Design review of a nanobody against a cyanobacterial putative restriction endonuclease

The target was a putative restriction endonuclease domain-containing protein from Cyanobacteriota, possibly just one domain of it.

Target sequence: MIQAQAEPKLYSFDEFISWYPENSQVRYELHDGVIIEMPKPKGKHSNLTGALIEQLLIIIRQMGKGGIWTIPRESIVKPKRQQSGYEPDIIVLNQEVLGAEPRWESESIIQNPDSVKLIVEVVSTNWRDDYYNKLQVRPVAN

Starting nanobody: DVQLQASGGGSVQAGGSLRLSCVASQNLADNYTMGWYRQVPGSQRERVALILRDLANYAGSVEGRFTISRDNAKNSIYLQMNNLKPEDSAVYYCRARLGREYWGQGTQVTVSS

Predicted starting complex, target first:
Amino acid sequence: MIQAQAEPKLYSFDEFISWYPENSQVRYELHDGVIIEMPKPKGKHSNLTGALIEQLLIIIRQMGKGGIWTIPRESIVKPKRQQSGYEPDIIVLNQEVLGAEPRWESESIIQNPDSVKLIVEVVSTNWRDDYYNKLQVRPVAN
Amino acid sequence: DVQLQASGGGSVQAGGSLRLSCVASQNLADNYTMGWYRQVPGSQRERVALILRDLANYAGSVEGRFTISRDNAKNSIYLQMNNLKPEDSAVYYCRARLGREYWGQGTQVTVSS
Repeated sequence: MIQAQAEPKLYSFDEFISWYPENSQVRYELHDGVIIEMPKPKGKHSNLTGALIEQLLIIIRQMGKGGIWTIPRESIVKPKRQQSGYEPDIIVLNQEVLGAEPRWESESIIQNPDSVKLIVEVVSTNWRDDYYNKLQVRPVAN
Repeated sequence: DVQLQASGGGSVQAGGSLRLSCVASQNLADNYTMGWYRQVPGSQRERVALILRDLANYAGSVEGRFTISRDNAKNSIYLQMNNLKPEDSAVYYCRARLGREYWGQGTQVTVSS
């Protein structure tokens, strides 16, 4: 078996953000200093994500939070201590507190757990408890 | 503050080559993302190429024709532009960014048919 193991180059969150191309056709995440290219979602994943968003918006409206809790198209979630940055499939934000997010307006970065009402990751059909638990990421600062 | 000085622009026929240089006024750590943007009058600046250490990205319109490189000993980055096309004509700006960003003054590239 030929597998040459190169040490991964480690990047800080700010290095990752500074490098991340504007209007990128490719999604990237930062996992403990390692930049990961995310695979493009297949149509089945996109359809499920869309159906979940529709249901979430209905519930948000029924709770009286229409226009207050929002589901933005793109965001990067920064955990407090890790050199990591995630782009969740679905994030529900509280607009009333987004003004306190220092990097939201200019960079679409969320780092305050008070901003986040819910994160949903749409996982593959290979569900396992260990795999699923690792993909249910919440902001560390909670 | 960091000052960036771009040079190497000029006029060239389509299919030709140019090499742009950008020199920083002080030694920037290798954790700055450096790169090139370009702007045609009436348009927004657009990314051409960025480099962070050995990790580069390119706009699709220039991929395969342009190469960005970095020489930390000279506090410089370079953009080798090959197979130039008239649509590459623009003012080219260099940028250094790590949280804060710094821009150089532009250098004009003109590609004639």

The site lay around a target helix carrying Glu15, Ser18 and Trp19, with Lys9, Leu10, Tyr11 and Pro21 in flanking loops and Tyr28 and Ile35 on strands. The starting nanobody met it with all three CDRs and two framework residues. Numbering runs sequentially along each chain, without an antibody scheme. Every structure and outcome here came from computer prediction, and none from an assay.

The binder bearing Leu50Thr/Arg97Lys was predicted to stick to the target better than the starting design. In CDR2, Leu50 had only grazed the target's Ser18 and Trp19, and threonine made no lasting contact. In CDR3, Lys97 still rested on Ser18 but lacked arginine's salt bridge to the target's Glu107. The binder's Arg47 gained a salt bridge to the target's Glu22, while its Thr33 lost a hydrogen bond to the Trp19 backbone. These exchanges did not clearly explain the gain. The variant became the current lead.

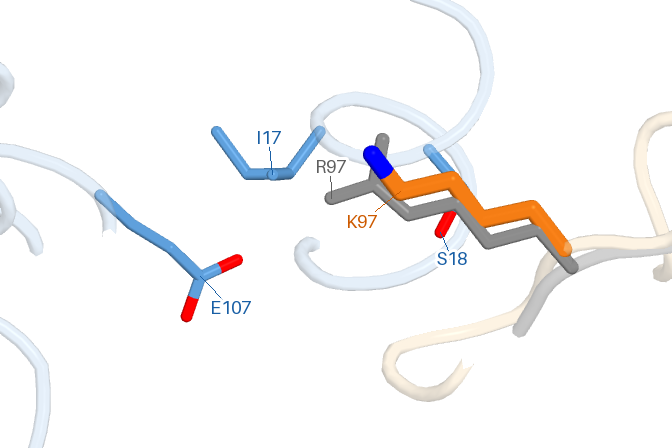
Arg97Lys near Ile17, Ser18 and Glu107, with the old side chain in gray, the new one in orange and target residues in blue. Only one of the repeated predictions is pictured each time, with dashes for its possible hydrogen bonds; some don't hold up in repeat predictions, and the text doesn't count them.

With Thr33Val/Thr50Leu/Lys97Arg, predicted affinity fell far below that of the current lead. Thr33, in CDR1, had lain against the target's Ser18 and Trp19, but the variant could not be placed reliably. Since the other two mutations restored the starting sequence, valine was probably a poor fit in that background.

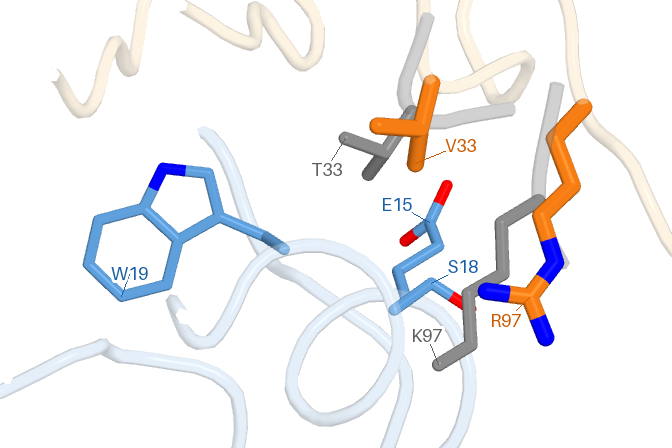
Thr33Val and Lys97Arg beside the target's Glu15, Ser18 and Trp19.

Variant Thr33Met/Leu55Ala/Lys97Arg showed a large loss in computed affinity, and its binding position was uncertain. Alanine removed most of a CDR2 side chain that had packed against the target's Tyr11 and Trp19. That was a plausible cost, though inseparable from the other two mutations.

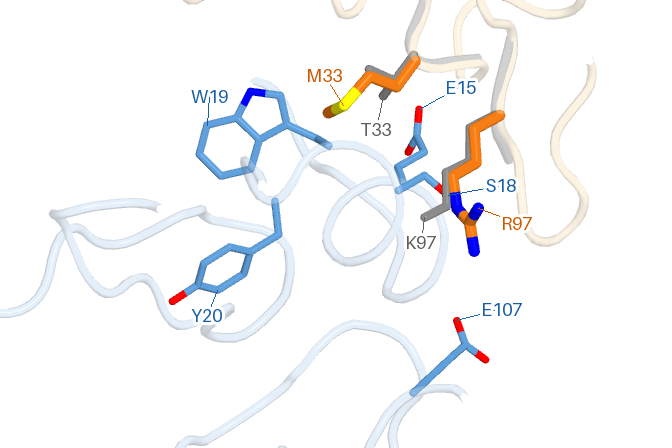
Thr33Met and Lys97Arg laid onto the earlier pose, near the target's Glu15, Ser18, Trp19, Tyr20 and Glu107.

Here Asn31Ser/Thr50His/Arg53Lys raised predicted binding. Ser31 kept asparagine's packing against the target's Glu15 and added a hydrogen bond to it. Where threonine had made no stable contact, His50 lay against Trp19 and Pro21 and hydrogen-bonded to the Trp19 backbone, as suits a ring that is both flat and polar. Lys53 preserved arginine's salt bridge to Glu15, packing on Tyr11 and hydrogen bond to the Leu10 backbone. The new contacts at 31 and 50 may both have helped, and all three mutations entered the current lead.

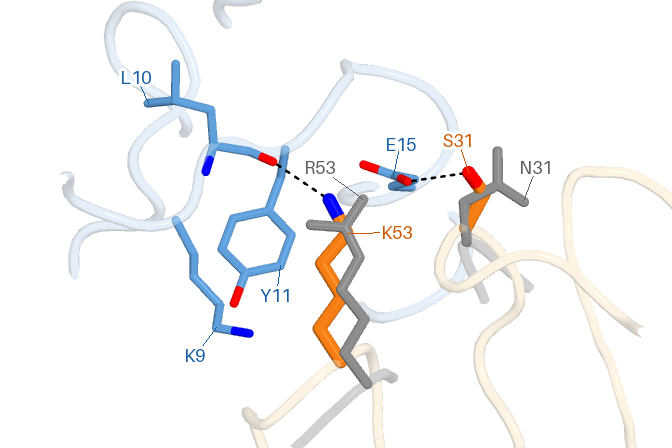
Arg53Lys and Asn31Ser with the target's Lys9, Leu10, Tyr11 and Glu15.

The binder bearing Leu55Val was predicted to hold the target far less well than the current lead. Valine still touched the target's Tyr11 and Trp19, and the CDR2 backbone even gained hydrogen bonds to Tyr11. However, binder residues Tyr37, Lys97 and Leu98 lost packing on the target's Glu22, Ser18 and Asp14, respectively. The shorter side chain may have seated the nanobody differently.

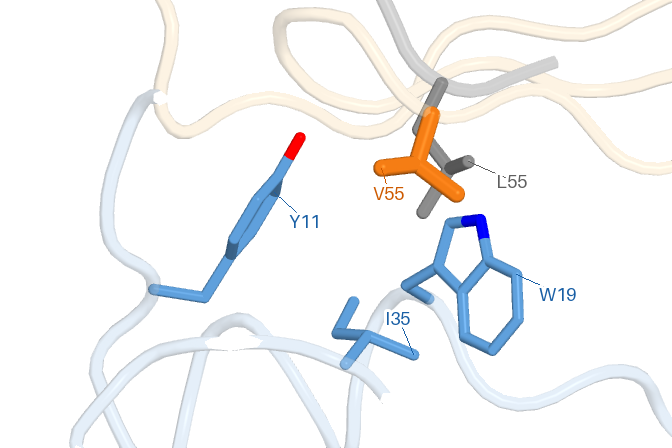
Leu55Val among the target's Tyr11, Trp19 and Ile35.

With Thr33Ile, affinity was expected to stay about the same. Residue 33 shifted its packing from the target's Trp19 to Ser18. The backbone of the binder's Leu52 and Leu55 gained hydrogen bonds to Tyr11, and Leu55 reached Ile35, but Ser31 lost its packing on Glu15 and Tyr37 let go of Glu22. These changes seemed to cancel, and the mutation was not kept.

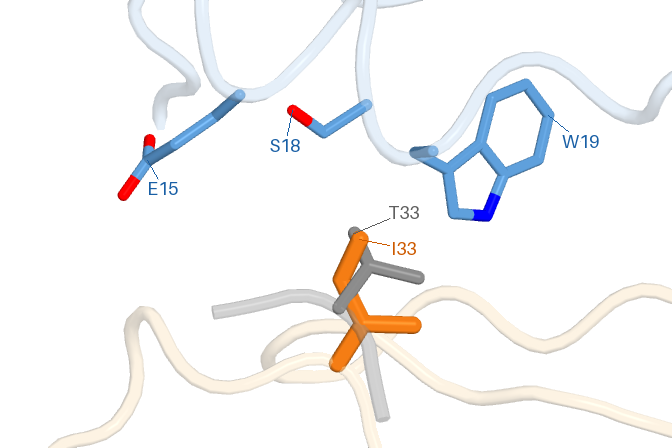
Thr33Ile beside the target's Glu15, Ser18 and Trp19.

Variant His50Leu/Lys53Arg came out with a loss in predicted affinity. Arg53 made the same contacts as lysine, whereas Leu50 only brushed the target's Ser18 and Trp19, giving up histidine's hydrogen bond and its packing on Pro21. This pointed toward position 50, although no variant isolated it.

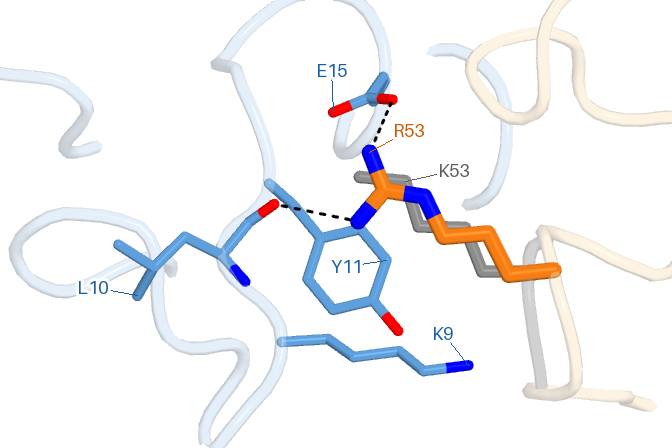
Lys53Arg with the target's Lys9, Leu10, Tyr11 and Glu15.

Here Thr33Leu strengthened modelled binding. Threonine had packed against the target's Trp19, yet leucine hardly touched it or Ser18, so the benefit was probably indirect. As with isoleucine, the backbone of Leu52 and Leu55 bonded to Tyr11 and Leu55 reached Ile35, but this time Ser31 kept its packing on Glu15. The binder's Tyr37 and Arg95 lost their hold on the target's Glu22. This variant became the current lead.

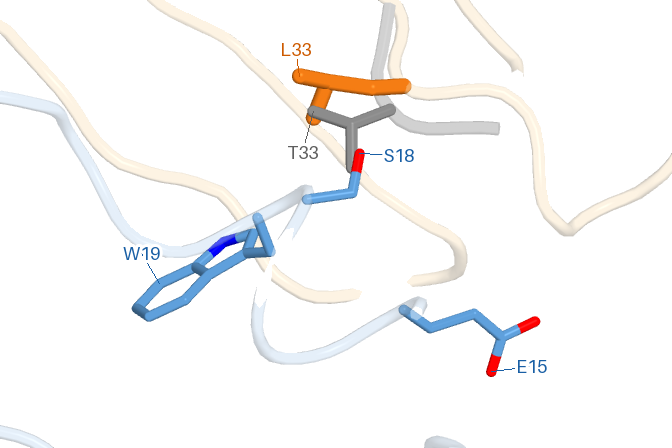
Thr33Leu beside the target's Glu15, Ser18 and Trp19.

The binder bearing Leu33Tyr/Leu52His/Lys53Arg was predicted to bind much more weakly than the current lead, and no dependable complex emerged. Leu52 had nestled against the target's Tyr11, Glu15 and Trp19. A polar ring may have suited that largely aromatic spot poorly, though the bulk of Tyr33 could also have interfered.

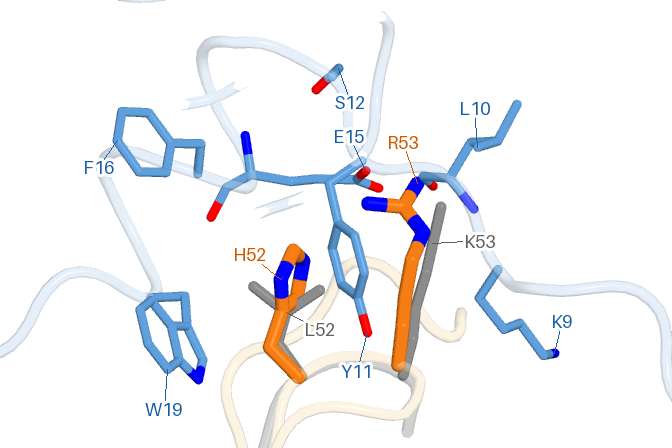
Lys53Arg and Leu52His laid onto the earlier pose, near target residues including Tyr11, Glu15, Phe16 and Trp19.

With Leu52Arg/Asp54Glu/Asn57Tyr, expected affinity dropped sharply and the model found no convincing placement. Arginine put a charge where leucine had met aromatic rings, and glutamate lengthened a side chain resting on the target's Lys9. Tyrosine replaced a small amide that had packed on Trp19 and Pro21 and hydrogen-bonded to Tyr28. Any of these could have disturbed CDR2.

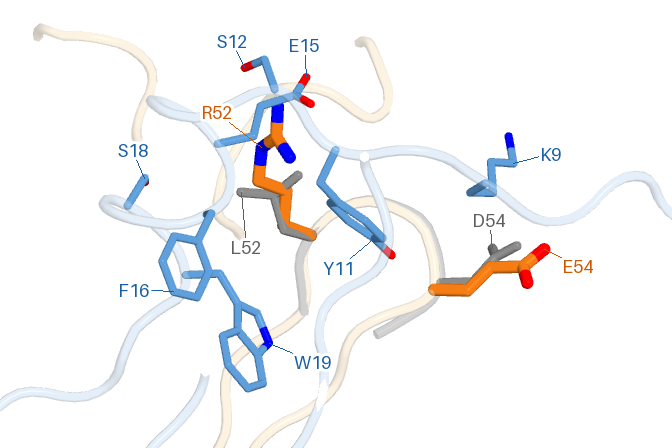
Leu52Arg and Asp54Glu laid onto the earlier pose, near target residues including Lys9, Tyr11, Glu15 and Trp19.

Variant Asp30Glu/His50Leu/Lys53Arg registered a large loss in computed affinity, without a trustworthy pose. Asp30, in CDR1, had only skimmed the target's Lys9. The other two mutations had already been unfavorable together, so the glutamate could not be judged separately.

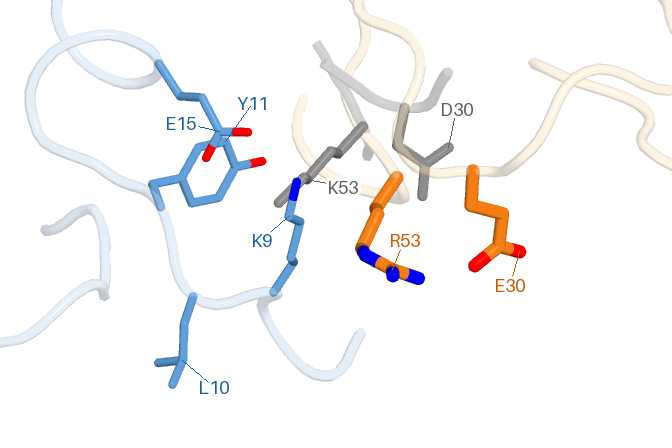
Lys53Arg and Asp30Glu with the target's Lys9, Leu10, Tyr11 and Glu15.

Here Asp30Tyr/Leu52Phe/Ala56Ser greatly lowered predicted binding and left the docking unresolved. Asp30 and Ala56 had been marginal contacts, near the target's Lys9 and Trp19, while Leu52 was central. Phenylalanine is also hydrophobic, so if position 52 was responsible, size or shape was the likelier problem.

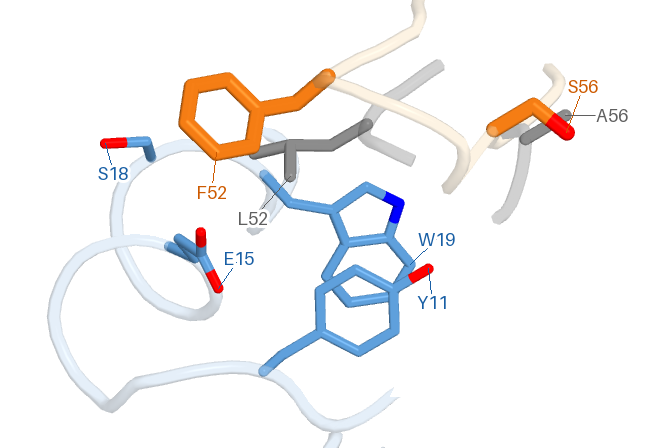
Leu52Phe and Ala56Ser near the target's Tyr11, Glu15, Ser18 and Trp19.

The binder bearing Ser31Lys/Leu33Gln/Ala56Phe was modelled as sticking far worse than the current lead, with no clear binding mode. Lysine might in principle pair with the target's Glu15, but it is much longer than the serine that had bonded there. Glutamine added polarity and phenylalanine added bulk near Trp19, leaving the cause open.

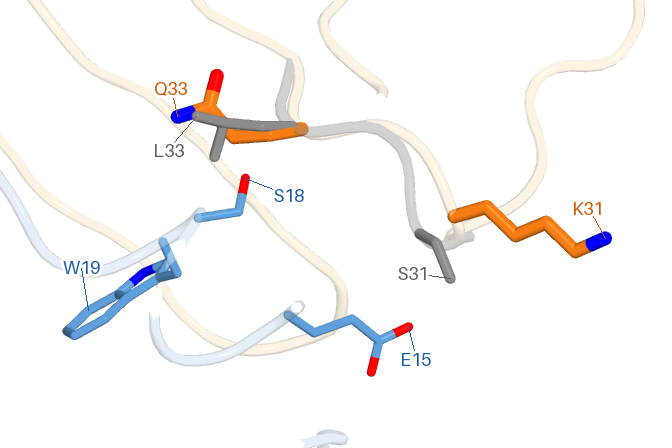
Leu33Gln and Ser31Lys laid onto the earlier pose, beside the target's Glu15, Ser18 and Trp19.

With Lys53Met, affinity was predicted to decrease greatly. Methionine packed against the target's Lys9 and Tyr11 but formed neither the salt bridge to Glu15 nor the hydrogen bond to the Leu10 backbone. The backbone bonds from Leu52 and Leu55 to Tyr11 also disappeared. Because methionine resembles lysine in size, this single mutation suggested that the charged tip anchored the loop.

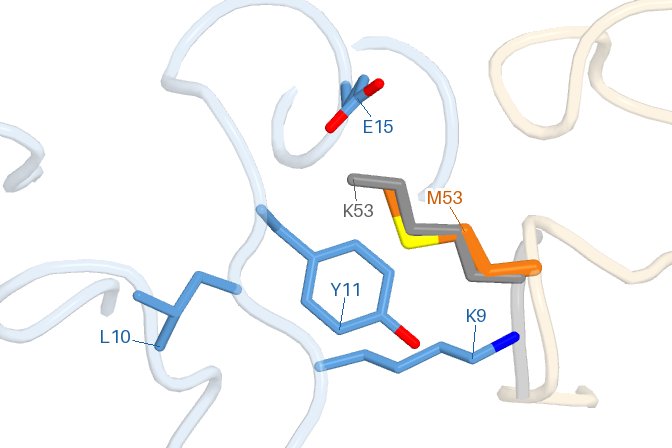
Lys53Met with the target's Lys9, Leu10, Tyr11 and Glu15.

Variant Lys53Gly/Asp54Asn gave a steep loss in predicted affinity. Gly53 kept none of lysine's contacts, and Asn54 merely grazed the target's Tyr11, where aspartate had bonded through its backbone and also rested on Lys9. The binder's Ser31 came away from Glu15 too. The result was consistent with a need for positive charge at 53, although both mutations could have contributed.

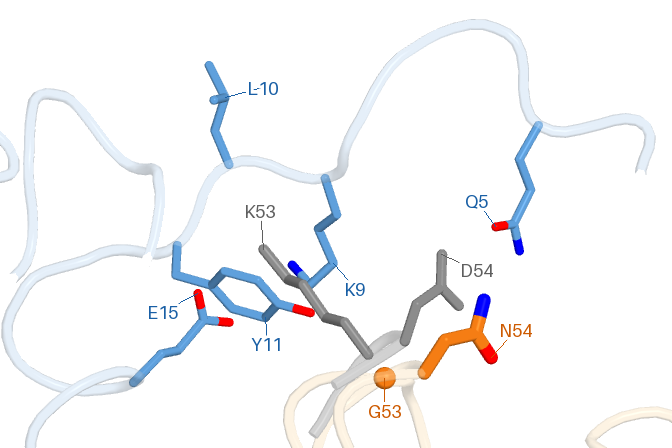
Lys53Gly and Asp54Asn near the target's Gln5, Lys9, Leu10, Tyr11 and Glu15.

Here Leu33Asn/Asp54Asn/Ala56Ile cut computed binding substantially. Asn33 packed on the target's Ser18 and Trp19 and bonded to the Ser18 backbone, and the framework regained contacts with Glu22. Asn54 stayed against Lys9, though without a complementary charge, and Ile56 found no steady partner. Meanwhile, CDR2 lost backbone hydrogen bonds to Tyr11 and Trp19, which the new contacts apparently could not replace.

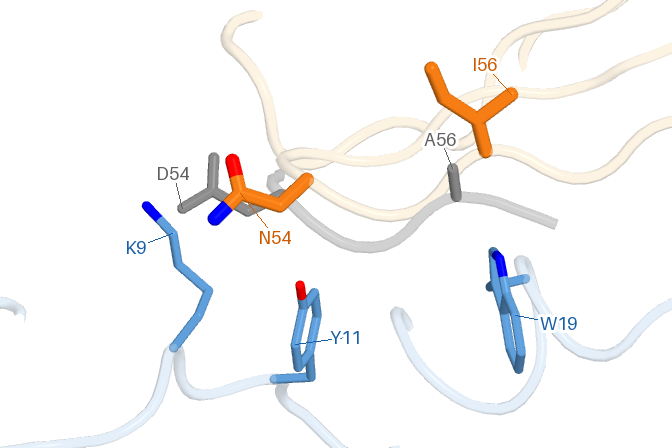
Asp54Asn and Ala56Ile near the target's Lys9, Tyr11 and Trp19.

The binder bearing His50Tyr/Leu55Trp/Asn57Val was expected to bind far less tightly than the current lead and could not be positioned with confidence. All three original residues had touched the target's Trp19. Two were enlarged, and valine lacked the amide with which Asn57 had bonded to Tyr28.

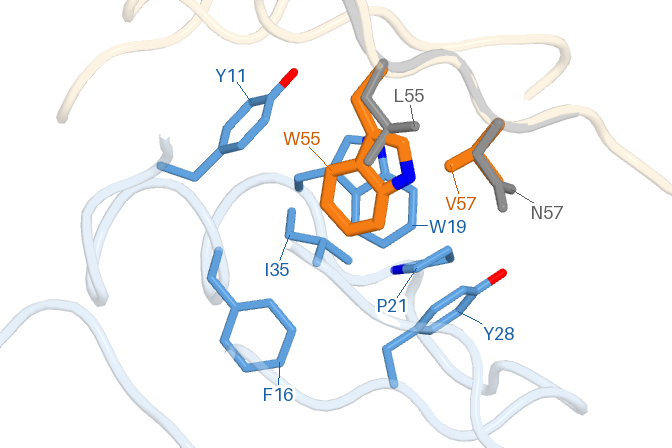
Leu55Trp and Asn57Val laid onto the earlier pose, among the target's Tyr11, Phe16, Trp19, Pro21, Tyr28 and Ile35.

With Leu55Trp alone, predicted affinity fell heavily and no credible pose remained. Leucine had fitted against the target's Tyr11, Trp19 and Ile35, where an indole was probably too large. This mutation could have accounted for the preceding result by itself. Taken with valine, it suggested a space closely matched to leucine.

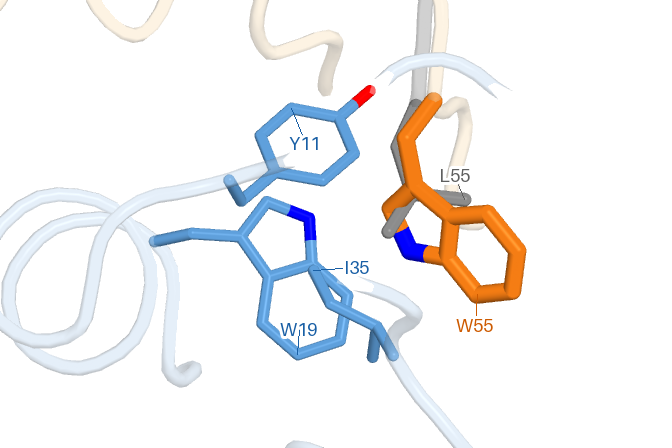
Leu55Trp among the target's Tyr11, Trp19 and Ile35.

The best design overall carried Asn31Ser/Thr33Leu/Leu50His/Arg53Lys/Arg97Lys. It was predicted to bind far better than the starting nanobody, with moderate confidence in its interface.

Final sequence: DVQLQASGGGSVQAGGSLRLSCVASQNLADSYLMGWYRQVPGSQRERVAHILKDLANYAGSVEGRFTISRDNAKNSIYLQMNNLKPEDSAVYYCRAKLGREYWGQGTQVTVSS

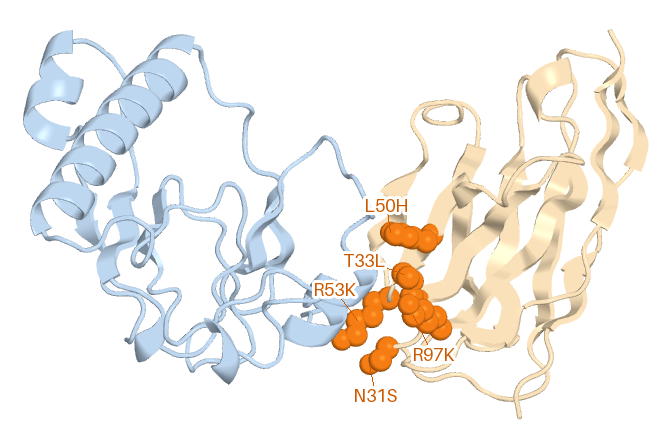
The final complex, with the target in pale blue, the binder in pale orange and side chains that differ from the start as orange spheres.

The predictions favored a binder that gripped the target's Tyr11, Glu15 and Trp19 mainly through CDR2. The clearest preferences, each supported by single mutations, were leucine at binder position 55 against Tyr11, Trp19 and Ile35, a positive charge at 53 reaching Glu15 and the Leu10 backbone, and leucine at 33, probably acting indirectly. The rest of the interface was tested only in combinations. It comprised a small hydrogen-bonding Ser31 at Glu15, the polar ring of His50 on Trp19 and Pro21, an aliphatic Leu52 against Tyr11 and Trp19, Asp54 beside Lys9, and the amide of Asn57 at Tyr28.

The predictions argued against shrinking or enlarging Leu55 and against neutralizing position 53 and, less directly, against rings or a charge at 52. Contacts with the target's Glu22 and Glu107 appeared dispensable, and were not worth pursuing at the expense of the CDR2 fit.